Biochemist: The target is a bacterial GTP-binding protein, or possibly one domain of it.

Target sequence: MTLEKHDLVHEFPEYRERIHTLKTQDAHFARLFAEYHELDHEIRRVEQELETPSDAVVEQLKQRRVRLKDELYRLLQAA

Starting nanobody, numbered sequentially along its chain: QVQLQESGGGLVQAGGSLRLSCAVSGITEPILVEYWYRQAPGKQRELVAIILRTGVTAYADSAKGRFTISRDNTKNTVYLQMDNLKPEDTAVYYCNATTRSDSYWGQGTQVTVSS

A model of the two together, with the target as the first chain:
């Protein structure tokens, strides 16, 4: 069973070039980008390793991922 | 060799507090996530709290508002601060550290909450 990825380029394909630009030129964006992708990887790891993961724990982590995604989107719009 | 050593368990009266520690040694890969689990007699092991490499934390409903997971990277130690303890918190508490390639468990520390 393949676990779902939330890669930022996949989420916002219309911003692919701008994502690349900001990753290399804006330290704040680069940090948030790295945090988002680390969190996504860790959520997938948690879901793989837990036989019966608590819905509350996973939901808390996913809510944090949404907040990061929203902030990254805001930065992409403003560029 | 990898070692996870829990400590800080014991007997405490209801309403009291304990701080559990999990000292980690021998892991050479970055630790991605650390967990506290607990298992009461006759029950399945349940997740209590998670701390991610990024510092993000999350808690089971039974622990929210009473328990706090934290990490001291200079000591390679994960903590579980447990406040306002209840008899239903009585269990063996286990820490787990998970890397990209492996998952490691401690031996457990007993927490007993008397009414």
């Amino acid at each position: 069973m393949t676990l779902e990825k939330h890669d930022l380029v996949h989420e916002f394909p219309e911003y692919r070039e701008r994502i690349h630009t900001l990753k290399t030129q804006d330290a704040h964006f680069a940090r948030l980008f790295a945090e988002y992708h680390e969190l996504d990887h860790e959520i997938r790891r948690v879901e793989q390793e837990l036989e019966t993961p608590s819905d509350a724990v996973v939901e808390q982590l996913k809510q944090r991922r949404v907040r990061l995604k929203d902030e990254l989107y805001r930065l992409l719009q403003a560029a | 060799q990898v070692q996870l050593q829990e400590s800080g368990g014991g007997l405490v009266q209801a309403g009291g507090s304990l701080r559990l520690s999990c000292a980690v040694s021998g892991i050479t890969e970055p630790i991605l996530v650390e967990y506290w689990y607990r298992q009461a007699p006759g029950k399945q092991r349940e997740l209590v709290a998670i701390i991610l490499r990024t510092g993000v934390t999350a808690y089971a409903d039974s622990a929210k508002g009473r328990f706090t997971i934290s990490r001291d990277n200079t000591k390679n130690t994960v903590y579980l601060q447990m406040d306002n303890l209840k008899p239903e918190d009585t269990a063996v508490y286990y820490c787990n550290a998970t890397t990209r390639s492996d998952s490691y468990w401690g031996q457990g520390t007993q927490v007993t909450v008397s009414s």

Structural biologist: The interfaces are all modelled, and their effects on binding are computed rather than measured.

Biochemist: Do the nanobody substitutions Y35→D, L52→N and T98→N reduce its affinity for the target?

Structural biologist: Yes, they are predicted to reduce it. Originally, Y35 in CDR1 grazes target V46 and E49, L52 in CDR2 rests against target E42 and L61, and T98 in CDR3 lies on target R45. The variant has no reliable placement. Losing nonpolar surface and adding an acid near glutamates could both hurt, but their effects can't be separated.

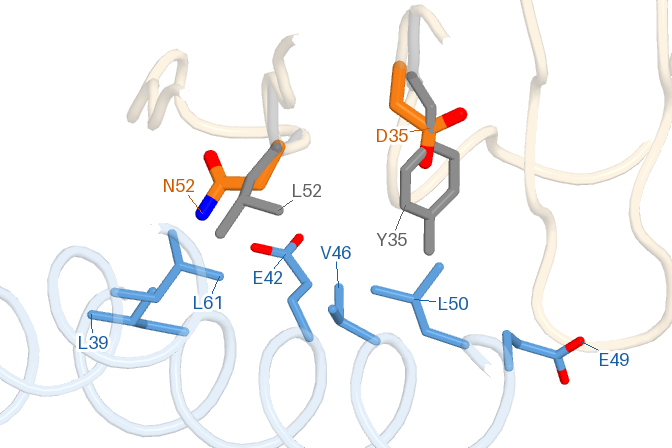
L52→N and Y35→D, overlaid on the earlier pose near target E42, V46, E49 and L61, with old side chains gray, new ones orange and target residues blue. In every panel, a dashed line is a polar contact in that particular model; the text follows the consensus of the predictions, so the two can differ.

Biochemist: With I50→R in CDR2, does the binder become less sticky?

Structural biologist: Yes, less sticky in the prediction. Binder I50 sits against target V57, and with arginine no convincing complex emerges. A long, charged side chain probably fits poorly on that hydrophobic patch. The starting design remains our reference, the best so far.

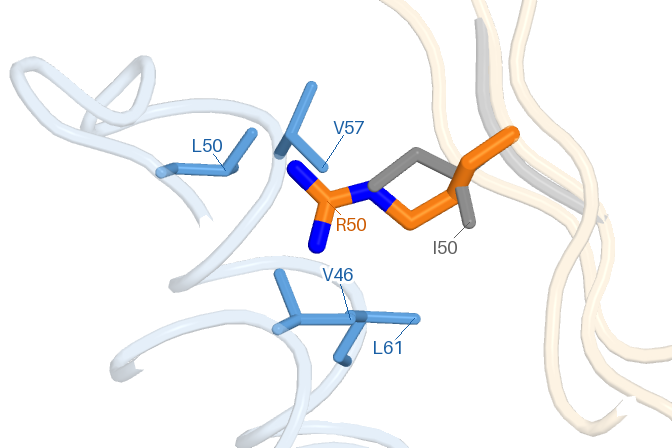
I50→R, overlaid on the earlier pose near target V46, L50, V57 and L61.

Biochemist: After L52→K, Y59→T and T99→Y, does it bind more or less avidly?

Structural biologist: Less avidly, the prediction suggests. In the reference, binder L52 touches target E42 and L61, while binder Y59 and T99 make backbone hydrogen bonds to target Q60 and R45, respectively. The variant's position is uncertain, so I can't say which substitution is responsible.

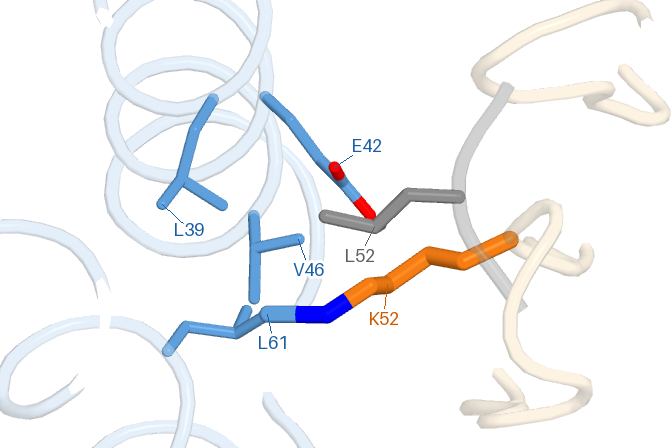
L52→K, shown with target L39, E42, V46 and L61.

Biochemist: Does combining V56→I in CDR2 with S101→R and S103→Q in CDR3 sacrifice binding strength?

Structural biologist: No, predicted strength improves, and this becomes the reference. Binder I56 keeps valine's contact with target R64 and also reaches target L39, plausibly through its extra carbon. Binder position 101 gives up a faint contact with target R45, and Q103 picks one up. Elsewhere, binder Y35 gains a hydrogen bond to target E42 and binder T54 meets target E35, although binder T99 and R100 lose their backbone bonds to R45. The credit belongs to the set.

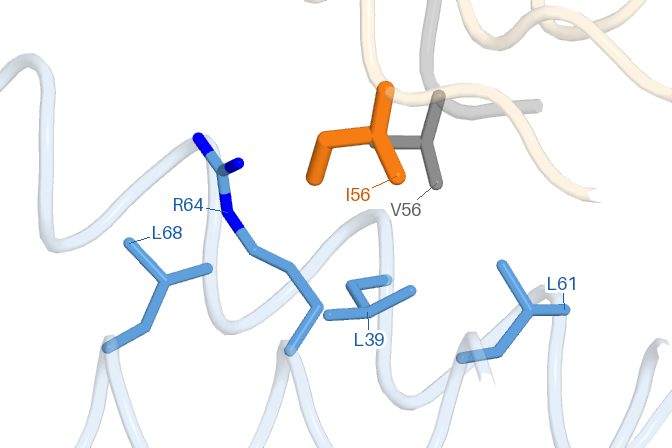
V56→I, shown with target L39, L61 and R64.

Biochemist: What does L52→M do to complex formation?

Structural biologist: It is predicted to leave it essentially unaffected. Binder L52 now lies against target L39 and E42, and methionine does the same. A flexible hydrophobic residue of similar size seems an adequate stand-in, but the reference keeps leucine.

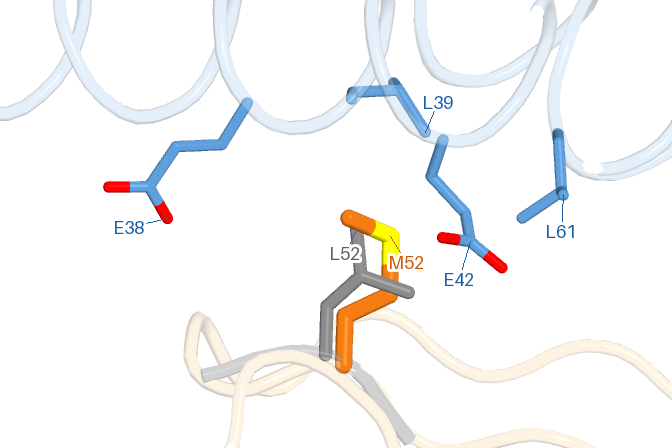
L52→M, shown with target E38, L39, E42 and L61.

Biochemist: Does a variant with L52→V and Y59→F gain or lose affinity against the reference?

Structural biologist: It loses a great deal of predicted affinity, and finds no dependable pose. Valine may be too short to reach target L39 and E42 as leucine does. Phenylalanine removes binder Y59's hydroxyl, but the bond to target Q60 involves backbone, so that contact offers no clear explanation.

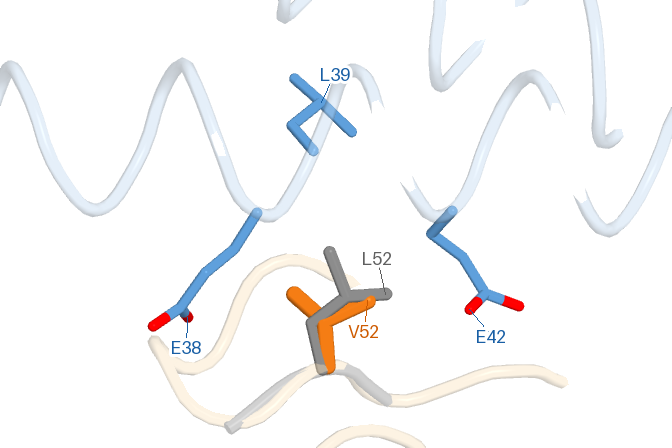
L52→V, overlaid on the earlier pose near target E38, L39 and E42.

Biochemist: Do I56→L and Y59→R lower affinity?

Structural biologist: Yes, sharply, by prediction. The reference has binder I56 against target L39 and R64, and binder Y59 bonded to target Q60, whereas this variant can't be placed with confidence. Leucine branches differently, and arginine swaps a ring for a positive charge. Either could matter.

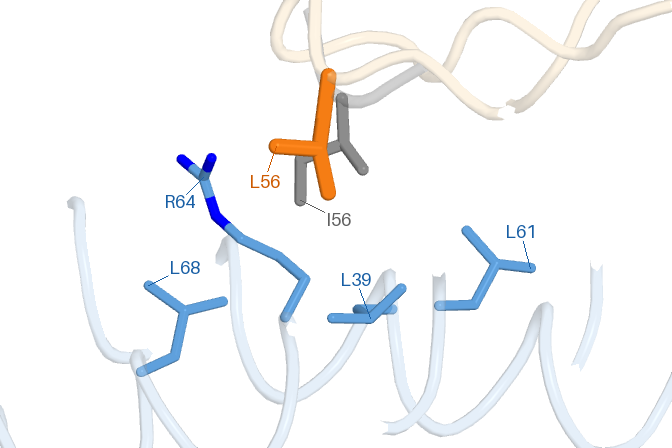
I56→L, overlaid on the earlier pose near target L39, L61 and R64.

Biochemist: Is the binder less sticky with T54→N and I56→F?

Structural biologist: Yes, it is modelled as less sticky. Binder T54 nestles against target E35, while asparagine only brushes target E35 and R64. Binder F56 keeps R64 and trades target L39 for L61. Binder L52 also loses target L39, and binder A58 loses target L61. CDR2 appears less snug overall, though this round can't judge either substitution alone.

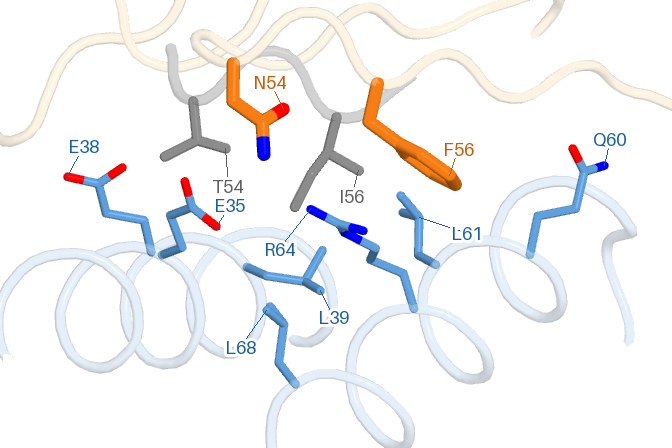
I56→F and T54→N, shown with target E35, L39, L61 and R64.

Biochemist: After R53→K and A58→L in CDR2, is binding more or less avid?

Structural biologist: Far less avid, according to the prediction. Binder R53 forms a salt bridge with target E38, and binder A58 tucks against target V57, Q60 and L61. The variant has no trustworthy pose. Lysine preserves the charge but changes its geometry, and leucine may be too bulky for alanine's space.

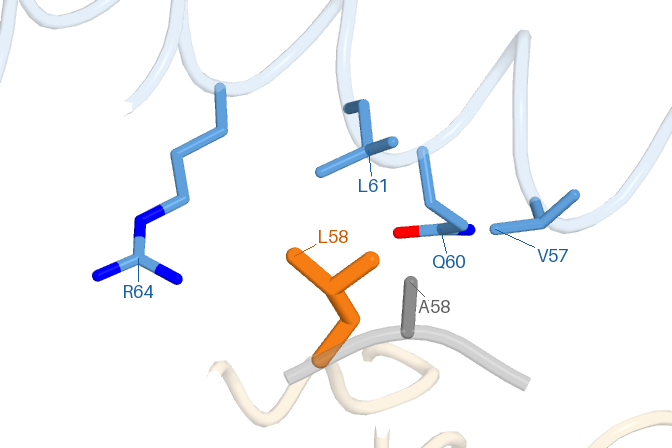
A58→L, shown with target V57, Q60, L61 and R64.

Biochemist: Do V33→A in CDR1 and T98→S in CDR3 cost binding strength?

Structural biologist: No, computed strength rises, and both enter the reference. Binder A33 retains valine's contact with target E42. Where binder T98 only skimmed target R45, serine hydrogen-bonds to both E42 and R45. Binder L32 gains contact with target E38, and binder Y35 and L47 with target V46, while binder I56 leaves target L39. Trimming these side chains may let the loops settle closer to the helix.

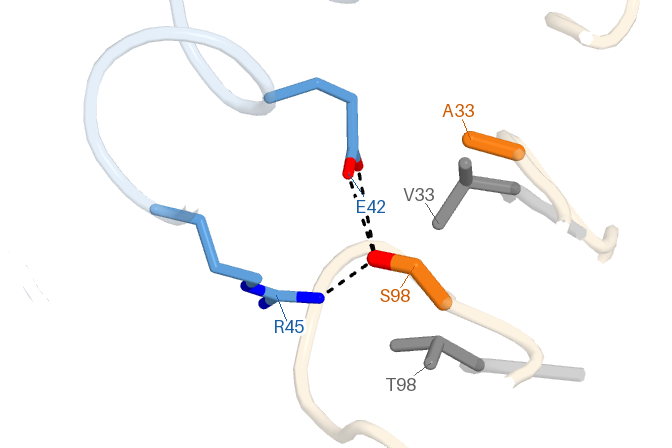
T98→S and V33→A, shown with target E42 and R45.

Biochemist: How should R101→G and Q103→S affect complex formation?

Structural biologist: It is predicted to be disfavoured. Binder R101 only grazes target R45, and glycine makes no lasting contact. Binder position 103 switches from lying against R45 to hydrogen-bonding with it, and binder S98 adds packing there. Those contacts don't explain the decline. Glycine might loosen CDR3, or removing a positive charge might matter on this acidic surface.

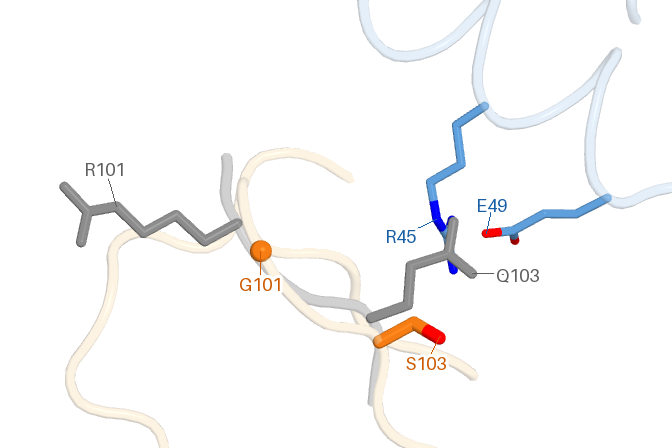
Q103→S and R101→G, shown with target R45 and E49.

Biochemist: Does L32→I in CDR1 gain or lose affinity?

Structural biologist: Neither; predicted affinity is roughly conserved. Isoleucine keeps leucine's contact with target E38 and adds target E42, but binder D102 loses its backbone hydrogen bond to target R45. These may offset each other, and the reference stays.

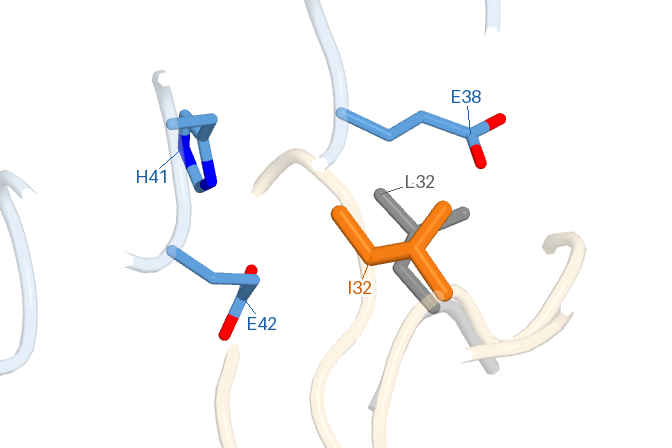
L32→I, shown with target E38, H41 and E42.

Biochemist: Do L32→F and T99→V reduce affinity?

Structural biologist: Yes, predicted affinity falls. The nanobody docks differently, with its F32 on target V46, E51 and P53 instead of E38. Binder V99 makes no consistent contact, where threonine had a backbone bond to target R45. The larger ring or the missing hydroxyl might unsettle the original arrangement.

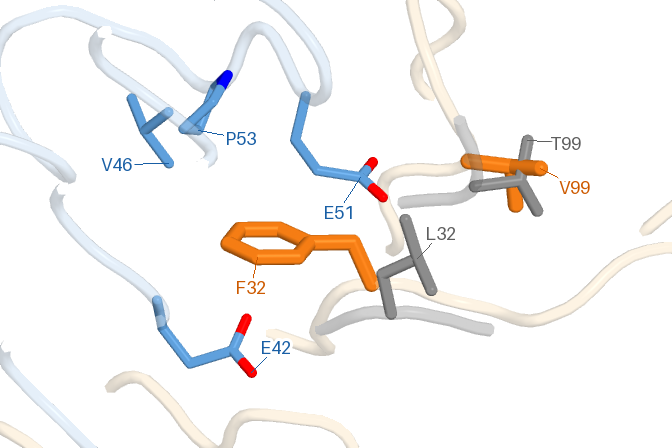
L32→F and T99→V near target E42, V46, E51 and P53, with the old binder overlaid on the new pose.

Biochemist: With L52→Y and Y59→K, does stickiness drop?

Structural biologist: Yes, the prediction makes it much less sticky. Binder L52 had rested on target L39, and binder Y59 had bonded to target Q60, but now no credible pose appears. Tyrosine may crowd the leucine's site, though replacing Y59 could equally be responsible.

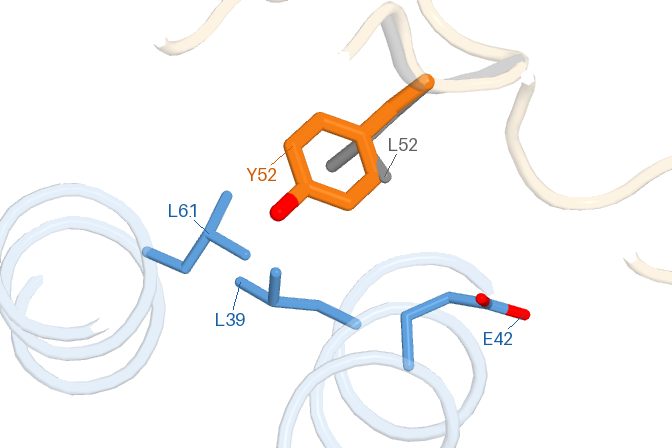
L52→Y, overlaid on the earlier pose near target L39, E42 and L61.

Biochemist: After I56→F alone, does it bind more or less avidly?

Structural biologist: More avidly, as modelled, so this becomes the reference. Binder I56 touches target E35 and R64; phenylalanine lies against target L61 and R64, and binder T54 gains a hydrogen bond to E35. The ring plausibly covers the leucine and the arginine's nonpolar stem well. Its earlier setback may reflect the accompanying T54→N, although binder positions 33 and 98 also differed then.

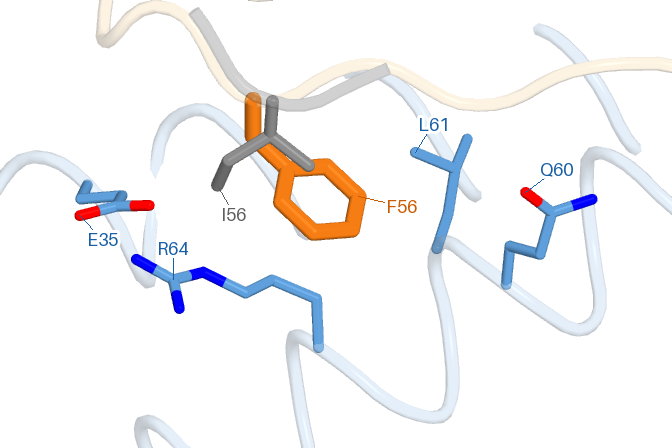
I56→F, shown with target E35, Q60, L61 and R64.

Biochemist: Does the reversion S98→T sacrifice strength?

Structural biologist: Yes, a large amount of predicted strength. Binder S98 hydrogen-bonds to target E42 and R45, and with threonine the docking becomes unreliable. The extra methyl may keep the hydroxyl from fitting between them. Earlier designs dock with T98, so this sensitivity apparently depends on the surrounding residues.

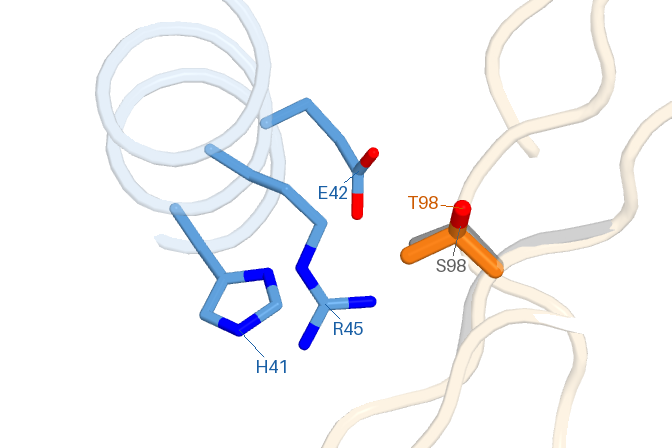
S98→T, overlaid on the earlier pose near target H41, E42 and R45.

Biochemist: What do you expect of R53→F and T54→P for complex formation?

Structural biologist: It is predicted to be strongly disfavoured. Binder R53 packs against target E38 and forms a salt bridge with it, while phenylalanine has no stable contact. Proline gives up binder T54's hydrogen bond to target E35 and scarcely reaches that residue. Binder A58 also loses target V57, and binder R100 its backbone bond to target H41. Removing the partners of both glutamates is a likely cause.

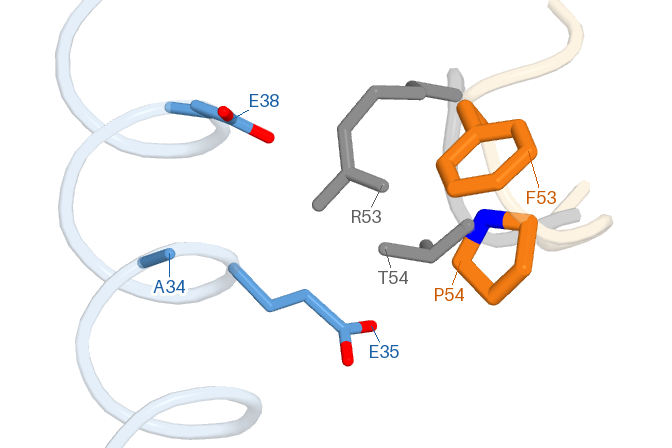
T54→P and R53→F, shown with target A34, E35 and E38.

Biochemist: Does the combination L52→F, A58→M and D102→Y gain or lose affinity?

Structural biologist: It loses heavily in predicted affinity. In the reference, binder L52 meets target L39, binder A58 meets target V57 and Q60, and binder D102 has a backbone bond to target R45. The variant can't be positioned reliably. Each replacement is larger, so crowding is plausible, but I can't locate it.

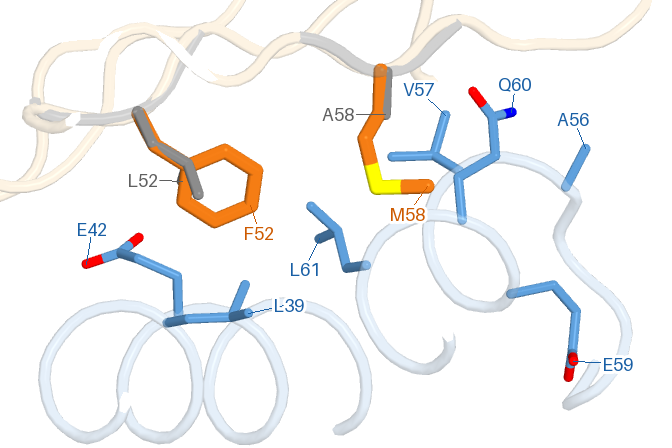
A58→M and L52→F, overlaid on the earlier pose near target L39, E42, V57 and Q60.

Biochemist: Which design comes out best overall?

Structural biologist: The reference carrying V33→A, V56→F, T98→S, S101→R and S103→Q relative to the start. It is predicted to bind far better than the starting nanobody, though confidence in its interface is only moderate.

Final sequence: QVQLQESGGGLVQAGGSLRLSCAVSGITEPILAEYWYRQAPGKQRELVAIILRTGFTAYADSAKGRFTISRDNTKNTVYLQMDNLKPEDTAVYYCNASTRRDQYWGQGTQVTVSS

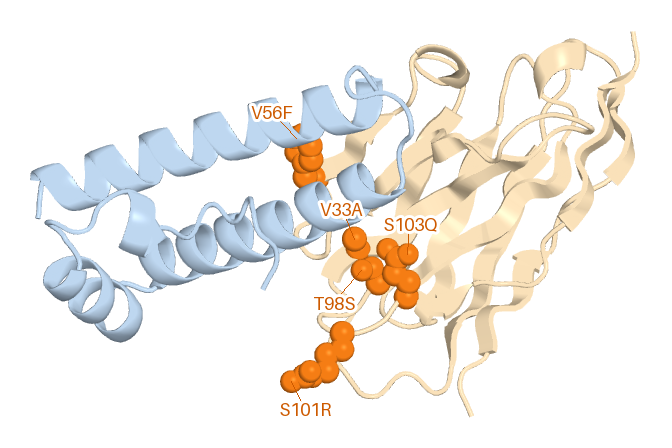
The whole final complex, with the target pale blue, the binder pale orange and side chains that differ from the start as orange spheres.

Biochemist: What does this target want from a binder?

Structural biologist: The predictions favour polar partners along its glutamate-rich helix. Binder T54 hydrogen-bonds to target E35, binder R53 pairs with target E38, and binder Y35 and S98 bond to target E42. Binder framework residues Y37 and Q44 add bonds to target E49 and E51. Target R45 is held by the binder's small S98, by Q103 and by backbone bonds from CDR3.

They also favour well-fitted hydrophobic side chains: leucine or methionine at binder position 52 for target L39, phenylalanine at 56 for target L61 and R64, and binder L47 and I50 over target V46, V57 and L61. The best design keeps alanine at binder positions 33 and 58, with leucine at 32, where isoleucine does about as well.

The clearest things to avoid are arginine at binder position 50 and, in the final setting, threonine at 98. Enlarging A58, replacing Y59, altering R53 or T54, and putting polar, shorter or aromatic residues at 52 also accompany predicted losses, but only in combinations, so those warnings are less certain.